# A helical minibinder against NusB

The starting design was a 76-residue, three-helix minibinder modelled against the transcription antitermination protein NusB. All structures and binding effects described here were computed rather than measured, and they may be mistaken.

Target sequence: MPMAPRPRSHTVRSGSTERQVRILALQFLYTRDVRGREGDDISQTLDWLCAEEPATGAAVRQKAEAVATGILDDVARLDEVIQQYAPVLPVNLLAIVDRNILRVAIYELTAIDRAPSRVIINEATDLASKFGSESSARFVNGVLGSVLNGLSDTPKAALVQGGY

Starting binder: MIDISEEARKSFEEIVKEILKKMKEVSGDEDVVRMFRFKLKILLHAAKQGDEEDIEKFLEDIKQILKFRIKRIEKE

The predicted pose of the binder on its target:
């Protein structure tokens, strides 16, 4: 029986580098949505966000910058996907936290060599439960389940977590 | 003459730090504290820019988050 305490790094998915990347990317997208200054400041904005978070490593910052850049290059498509599977409100009227969690998650779900869909959806739902409103987790989970089912014309869509 | 805006901002920052410390003690969830700290940072930036519409919008957002998060903590 090992006497040493278990490091939290053994639970990579919940307190991990990937979660830190998702949070930082989310914070960047939130900042961009509320400041109205377009992405000419990605690096500068990330530096500003990280200034009071000294535990953020260079690898996390670099990965978050890549994710943020990829999302901004693709934001029109990501928003169309959101609109298709959450049609009740225009995307620009969704809560800022909710729509940006959806942007990150959909970007990840459609990326090459991505994390498993269940991981992506569980992480997005958890972030929504912690950062959003009372209804955010249920809303985000429902939308992402629909997105995943719709992204695949194959029977593999039936294997997706999220209650299709 | 004293810059009332600057003095009020420093007092607000001190109150915010106290609230964040309390939230960390009660919540125990670093992600919640990190996100709340981030939203206060956005508010302080808007205040420095003098953007009254953004200040009101962010204050309301923060009020709703505090109300919801405190309610959840008290239920647990």
């Amino acid at each position: 029986m090992p006497m040493a305490p278990r490091p939290r790094s053994h639970t990579v998915r919940s307190g991990s580098t990937e979660r830190q990347v998702r949070i930082l990317a989310l914070q960047f997208l939130y900042t961009r949505d509320v400041r109205g200054r377009e992405g000419d400041d990605i690096s500068q904005t990330l530096d500003w966000l990280c200034a009071e978070e000294p535990a953020t490593g260079a690898a996390v910052r670099q990965k978050a910058e890549a994710v943020a850049t990829g999302i901004l290059d693709d934001v029109a498509r990501l928003d169309e996907v959101i609109q298709q599977y959450a049609p009740v409100l225009p995307v620009n009227l969704l809560a800022i936290v909710d729509r940006n969690i959806l942007r990150v998650a959909i970007y990840e779900l459609t990326a090459i060599d991505r994390a498993p869909s269940r991981v992506i959806i569980n992480e997005a739902t958890d972030l929504a439960s912690k950062f959003g409103s009372e209804s955010s987790a249920r809303f985000v989970n429902g939308v992402l389940g629909s997105v995943l089912n719709g992204l695949s014309d194959t029977p593999k869509a039936a294997l997706v977590q999220g209650g299709y | 003459m004293i810059d009332i805006s600057e003095e009020a901002r420093k007092s607000f920052e001190e109150i915010v730090k106290e609230i964040l410390k309390k939230m960390k003690e009660v919540s125990g969830d670093e992600d919640v504290v990190r996100m709340f700290r981030f939203k206060l940072k956005i508010l302080l930036h808007a205040a420095k820019q003098g953007d009254e519409e953004d200040i009101e919008k962010f204050l309301e957002d923060i009020k709703q988050i505090l109300k919801f998060r405190i309610k959840r903590i008290e239920k647990e």

The binder's second helix lay across the target, with M35 against target F131, F38 among target Q27, Y30 and L49, and I42 against target T31 and W48. Salt bridges lined the rim. The third helix ran from target V34 to the stretch between S129 and E134. Each step mutated the template, meaning the best design up to then, and was compared with it.

## The third helix near target K130

Step 1 made R69Q and I73E. Binder R69 had rested on target K130 and hydrogen-bonded to the backbone of S129 and K130, while I73 had no lasting target contact. The pair was predicted to bind more tightly and became the template. Q69 only grazed those residues in this model, and E73 stayed clear, so the contacts do not explain the gain. Less positive charge near K130 may have helped.

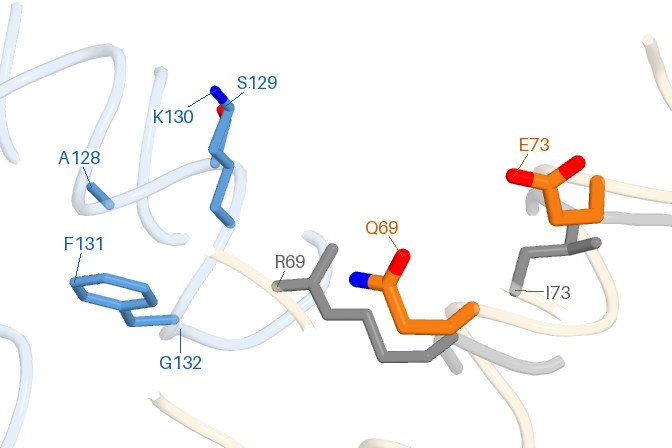
R69Q and I73E near target S129, K130 and F131, with old side chains gray, new ones orange and target residues blue. The close-ups each come from a single predicted structure, whose polar contacts are dashed; the discussion ignores those that don't recur across predictions.

Step 2 was I65H alone, replacing an isoleucine that just brushed target F131. It was computed to be favorable and was carried forward. H65 lay against F131 and hydrogen-bonded to the backbone of target K130. Histidine probably suited the site because it offers both a ring for the aromatic neighbour and a polar group for the backbone.

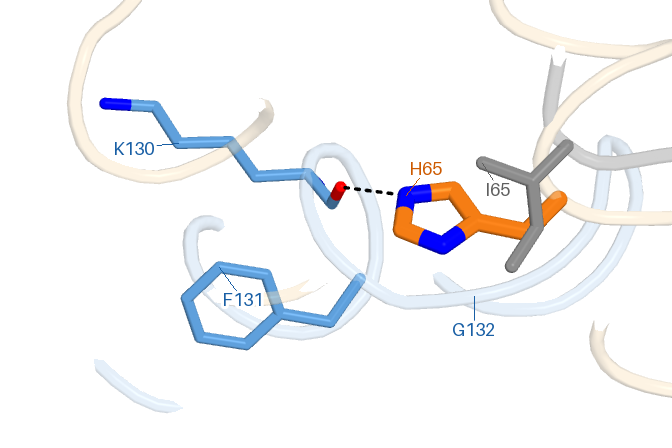
I65H beside target K130, F131 and G132.

Step 3 combined E52A, away from the interface, with F68K, whose phenylalanine had covered target S129, S133 and E134. The pair was predicted to be tolerated, with no real gain, and the template stood. K68 kept those neighbours and added backbone hydrogen bonds to S129 and S133, while A52 made no contact. This polar patch apparently did not require a ring.

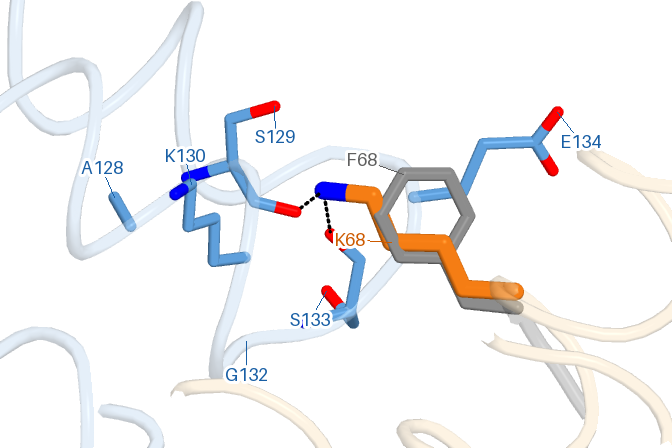
F68K near target S129, S133 and E134.

## The surface around target Y30 and W48

Step 4 introduced I42L and F58L. Binder I42 had touched target T31, V34 and W48, and F58 had leaned on Y30 and V34. The double mutant was superior by the score and became the template. L42 kept the old contacts and also reached target Y30 and R35, while L58 retained both neighbours. Leucine branches farther from the backbone than isoleucine and may have fitted this surface better, though neither mutation was tested alone.

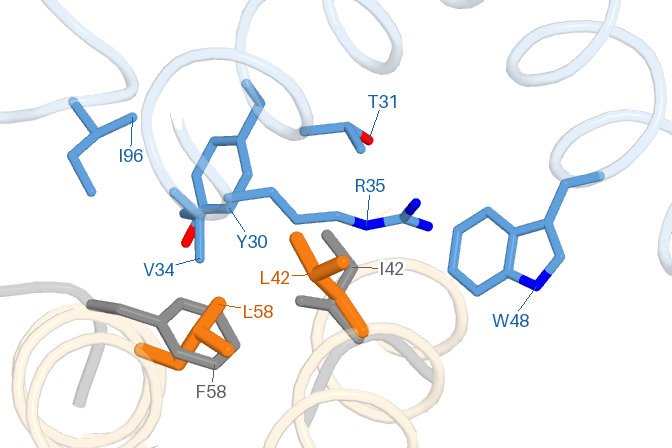
I42L and F58L among target Y30, T31, V34, R35 and W48.

Step 5 brought V32K and K41L. Binder V32 had sat against target K130, and K41 had lain along target W48 and E52, hydrogen-bonding to the W48 backbone. This design was predicted to bind more weakly and was dropped. L41 kept only E52, and K32 still touched K130. Either the lost hydrogen bond or the meeting of like charges could have been responsible.

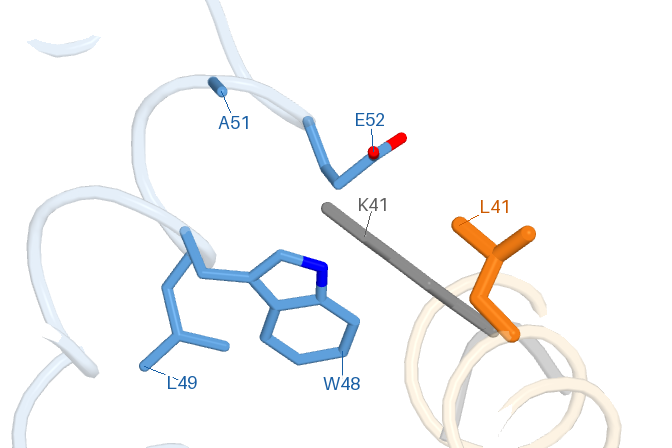
K41L beside target W48, L49 and E52.

## The third helix near target E134

Step 6 tried F68H and K71R. Binder F68 had covered target S129, S133 and E134, and K71 had rested on E134 in a salt bridge. The result was level by the score, leaving the template unchanged. H68 hydrogen-bonded to the S129 backbone and still touched S133 and E134, and R71 preserved the salt bridge. Similar chemistry plausibly gave a similar result.

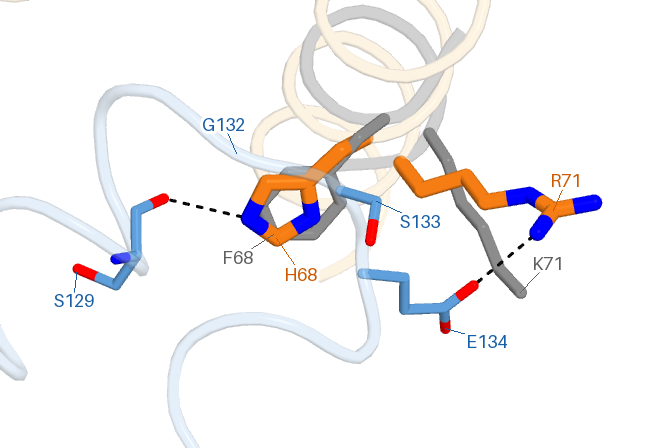
F68H and K71R near target S129, S133 and E134.

## Outside the contact surface

Step 7 made V26Y in the first helix and I70F in the third, where neither original residue had engaged the target. The pair was computed to be neutral and was not kept. Neither ring found the target, so the added bulk presumably had little to contribute.

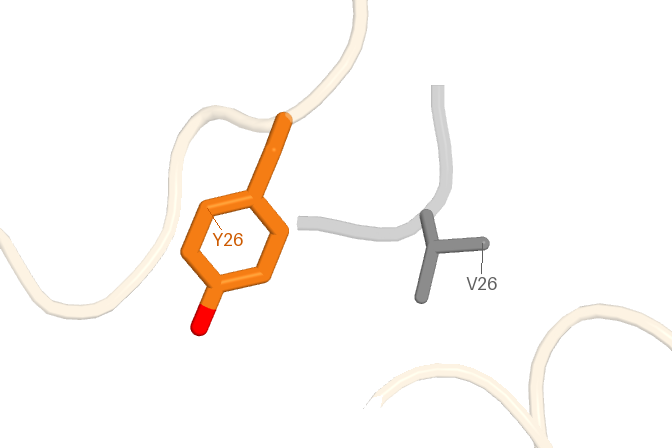
V26Y, with the old binder laid onto the new pose and no target residue near enough to draw.

## Across target Y30 and F131

Step 8 paired L42M with L58R. Binder L42 had spanned target Y30, T31, V34, R35 and W48, and L58 had touched Y30 and V34. The combination was computed to be unfavorable and was set aside. M42 lost R35, R58 lost Y30, and binder K39 also slipped off Y30. A charged group may have sat poorly on this largely nonpolar patch, but the methionine could have shared the blame.

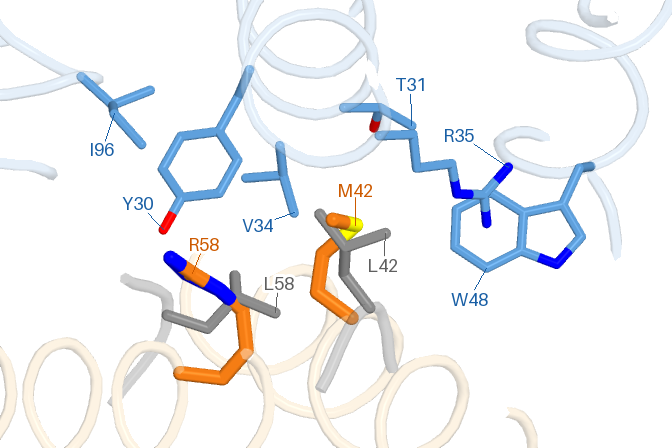
L42M and L58R around target Y30, T31, V34, R35 and W48.

Step 9 made L58A and H65Q, removing the leucine from target Y30 and V34 and the histidine that had met F131 and the K130 backbone. Predicted binding hardly changed, and the template stayed. A58 only skimmed Y30, while Q65 reproduced the histidine's contacts, hydrogen bond included. This suggested that position 58 needed little bulk and that polar character mattered more than a ring at 65.

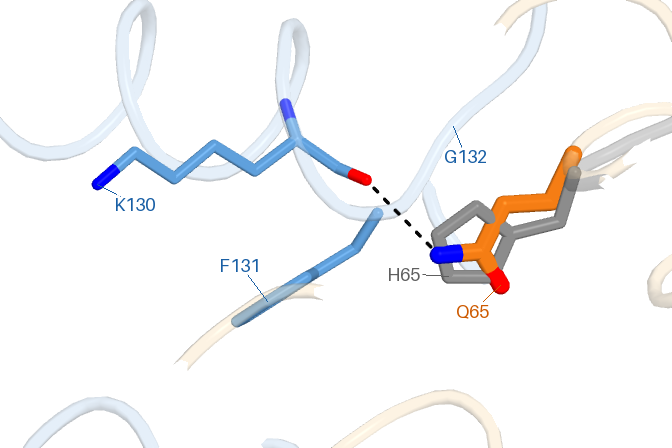
H65Q beside target K130, F131 and G132.

In step 10 the mutations were F38L and D61I. Binder F38 had nestled among target Q27, Y30 and L49, and D61 had hydrogen-bonded to Y30. They were predicted to be tolerated but earned no place in the template. L38 exchanged Y30 for W48, and I61 scarcely reached Y30. Binder M35 gained contact with that tyrosine, perhaps compensating.

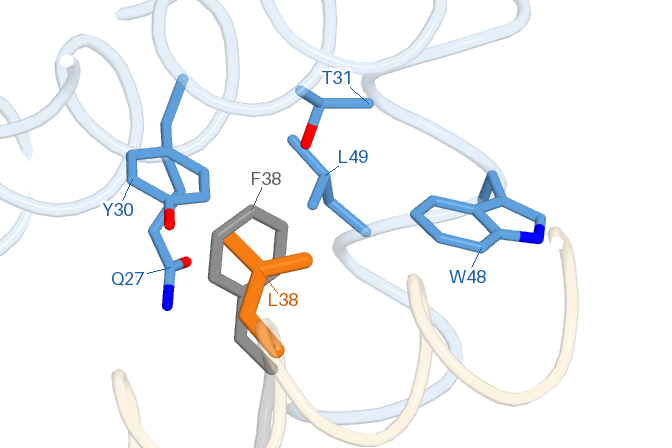
F38L among target Q27, Y30, W48 and L49.

Step 11 tried F38M and L58F, at the ring touching target Q27, Y30 and L49 and the leucine touching Y30 and V34. The design was far inferior by the score and was discarded. M38 kept the same neighbours, but F58 touched only V34, and binder K39 lost its hydrogen bond to the target F131 backbone. A flexible methionine may have filled the site less well, or the restored ring may have disturbed the fit. The contacts alone hardly account for so large a drop.

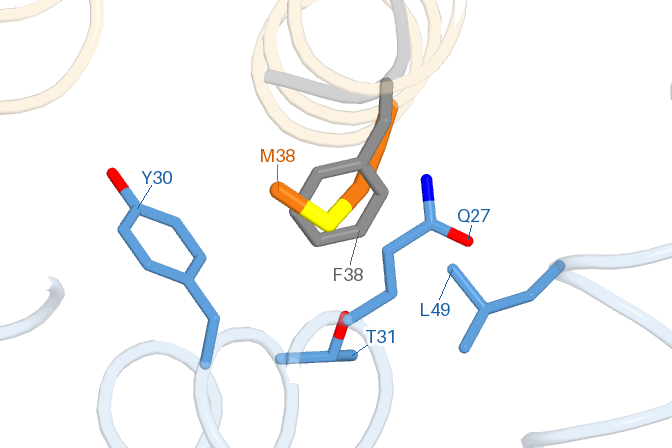
F38M among target Q27, Y30, T31 and L49.

Step 12 replaced two lysines, through K39G and K71L. K39 had lain on target Y30 and hydrogen-bonded to the F131 backbone, and K71 had paired with target E134. The change was predicted to be severely damaging and was rejected. Neither G39 nor L71 held any contact with the target. Glycine also tends to destabilize helices, so lost interactions and a looser second helix may both have contributed.

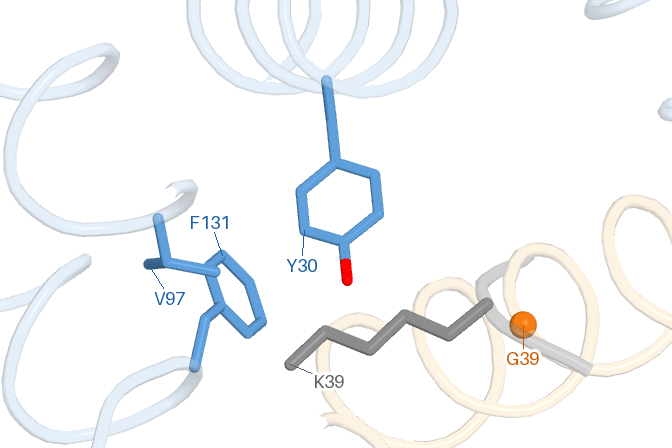
K39G near target Y30, V97 and F131.

Step 13 revisited that lysine between target Y30 and F131 with K39R, and added D54S, where the aspartate had touched target V34. The outcome was computed to be neutral, so the template held. R39 lost Y30 but kept the F131 backbone hydrogen bond, and S54 bonded to the V34 backbone. A long hydrogen-bond donor seemed sufficient at 39.

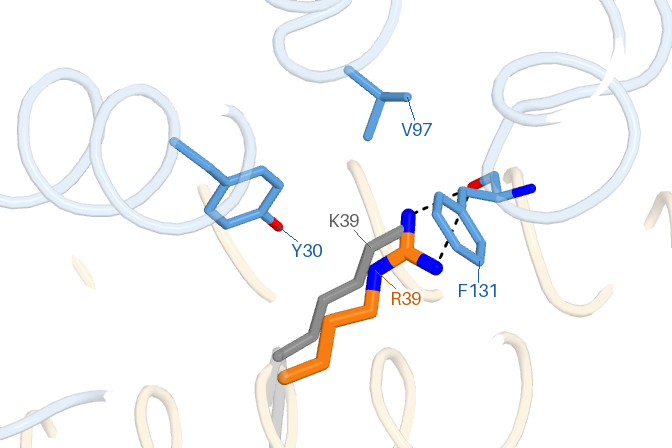
K39R near target Y30, V97 and F131.

## From target V34 to E134

Step 14 again made D54S beside target V34, now with F68W at the ring over S129, S133 and E134. The design was predicted to bind about as well as the template and was not adopted. S54 again found the V34 backbone. W68 hydrogen-bonded to the S129 backbone, but binder R72 lost its own bond there, possibly cancelling any benefit.

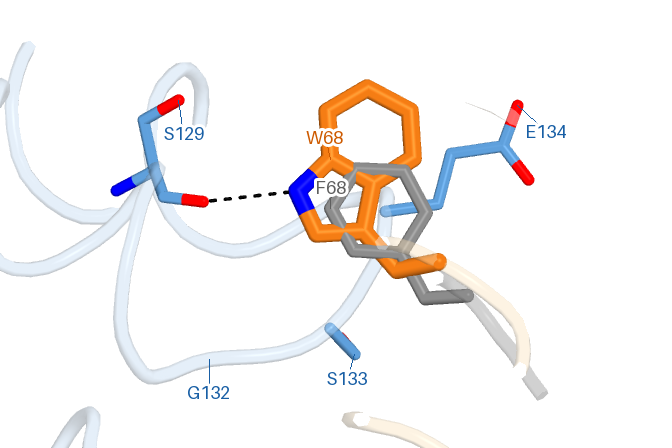
F68W near target S129, S133 and E134.

Step 15 combined L58R and F68L, altering the residues that had covered target Y30 and V34 and target S129, S133 and E134, respectively. It was predicted to bind more weakly and was dropped. R58 touched only V34, and L68 only E134. As in step 8, binder K39 came away from Y30, this time also losing its F131 hydrogen bond. The recurrence cast suspicion on R58, although it was never tested alone.

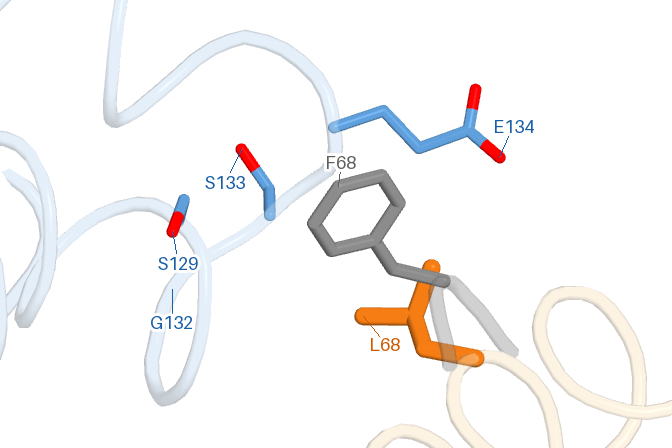
F68L near target S129, S133 and E134.

Step 16 made L42D and H65L. Binder L42 had bridged target Y30, T31, V34, R35 and W48, and H65 had engaged F131 and the K130 backbone. The pair was computed to be strongly unfavorable and was rejected. D42 gained a hydrogen bond to T31 and a salt bridge to R35 but abandoned Y30, V34 and W48. L65 touched F131 without a hydrogen bond. The new polar contacts probably could not repay those losses and the cost of stripping water from a carboxylate.

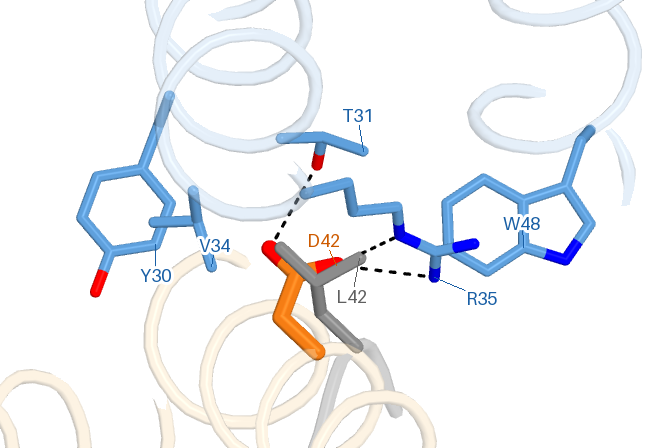
L42D among target Y30, T31, V34, R35 and W48.

## What the target asks of a binder

The best design overall came from step 4 and carried I42L, F58L, I65H, R69Q and I73E. It was far superior to the start by the score, with a confidently predicted interface in which Q69 did hydrogen-bond to the backbone of target S129 and K130.

Final binder: MIDISEEARKSFEEIVKEILKKMKEVSGDEDVVRMFRFKLKLLLHAAKQGDEEDIEKLLEDIKQHLKFQIKREEKE

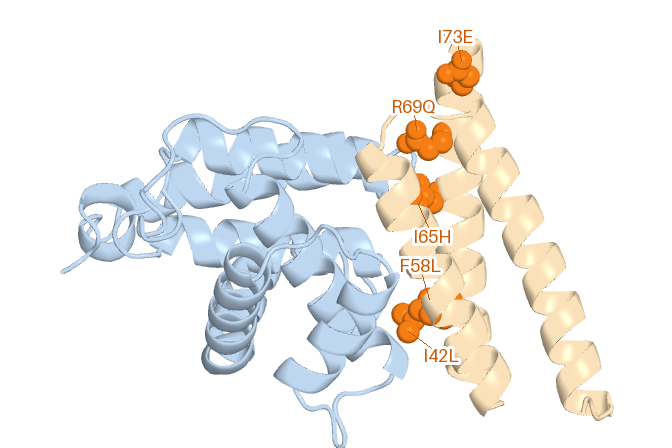
The final complex, with the target pale blue, the binder pale orange and side chains that differ from the start as orange spheres.

The predictions favor a nonpolar centre over target Y30, V34, W48 and L49: leucine at binder position 42, phenylalanine or leucine at 38, and leucine or alanine at 58. Near target K130 and F131, they favor side chains that can hydrogen-bond to the backbone, namely histidine or glutamine at 65 and lysine or arginine at 39. The gain at 65 was the only one isolated to a single mutation.

At the rim, they favor keeping lysine at 41 and a positive charge at 71, facing target E134, and they preferred Q69 with E73 to the original pair. Position 68 accepted phenylalanine, lysine, histidine or tryptophan, and extra hydrogen bonds there brought no predicted gain.

The predictions argue against charge at 42 or 58, glycine at 39, lysine at 32, methionine at 38 combined with phenylalanine at 58, and leucine in place of the polar residues at 41, 65 and 71. Each warning rests on paired mutations, so the individual culprits remain uncertain.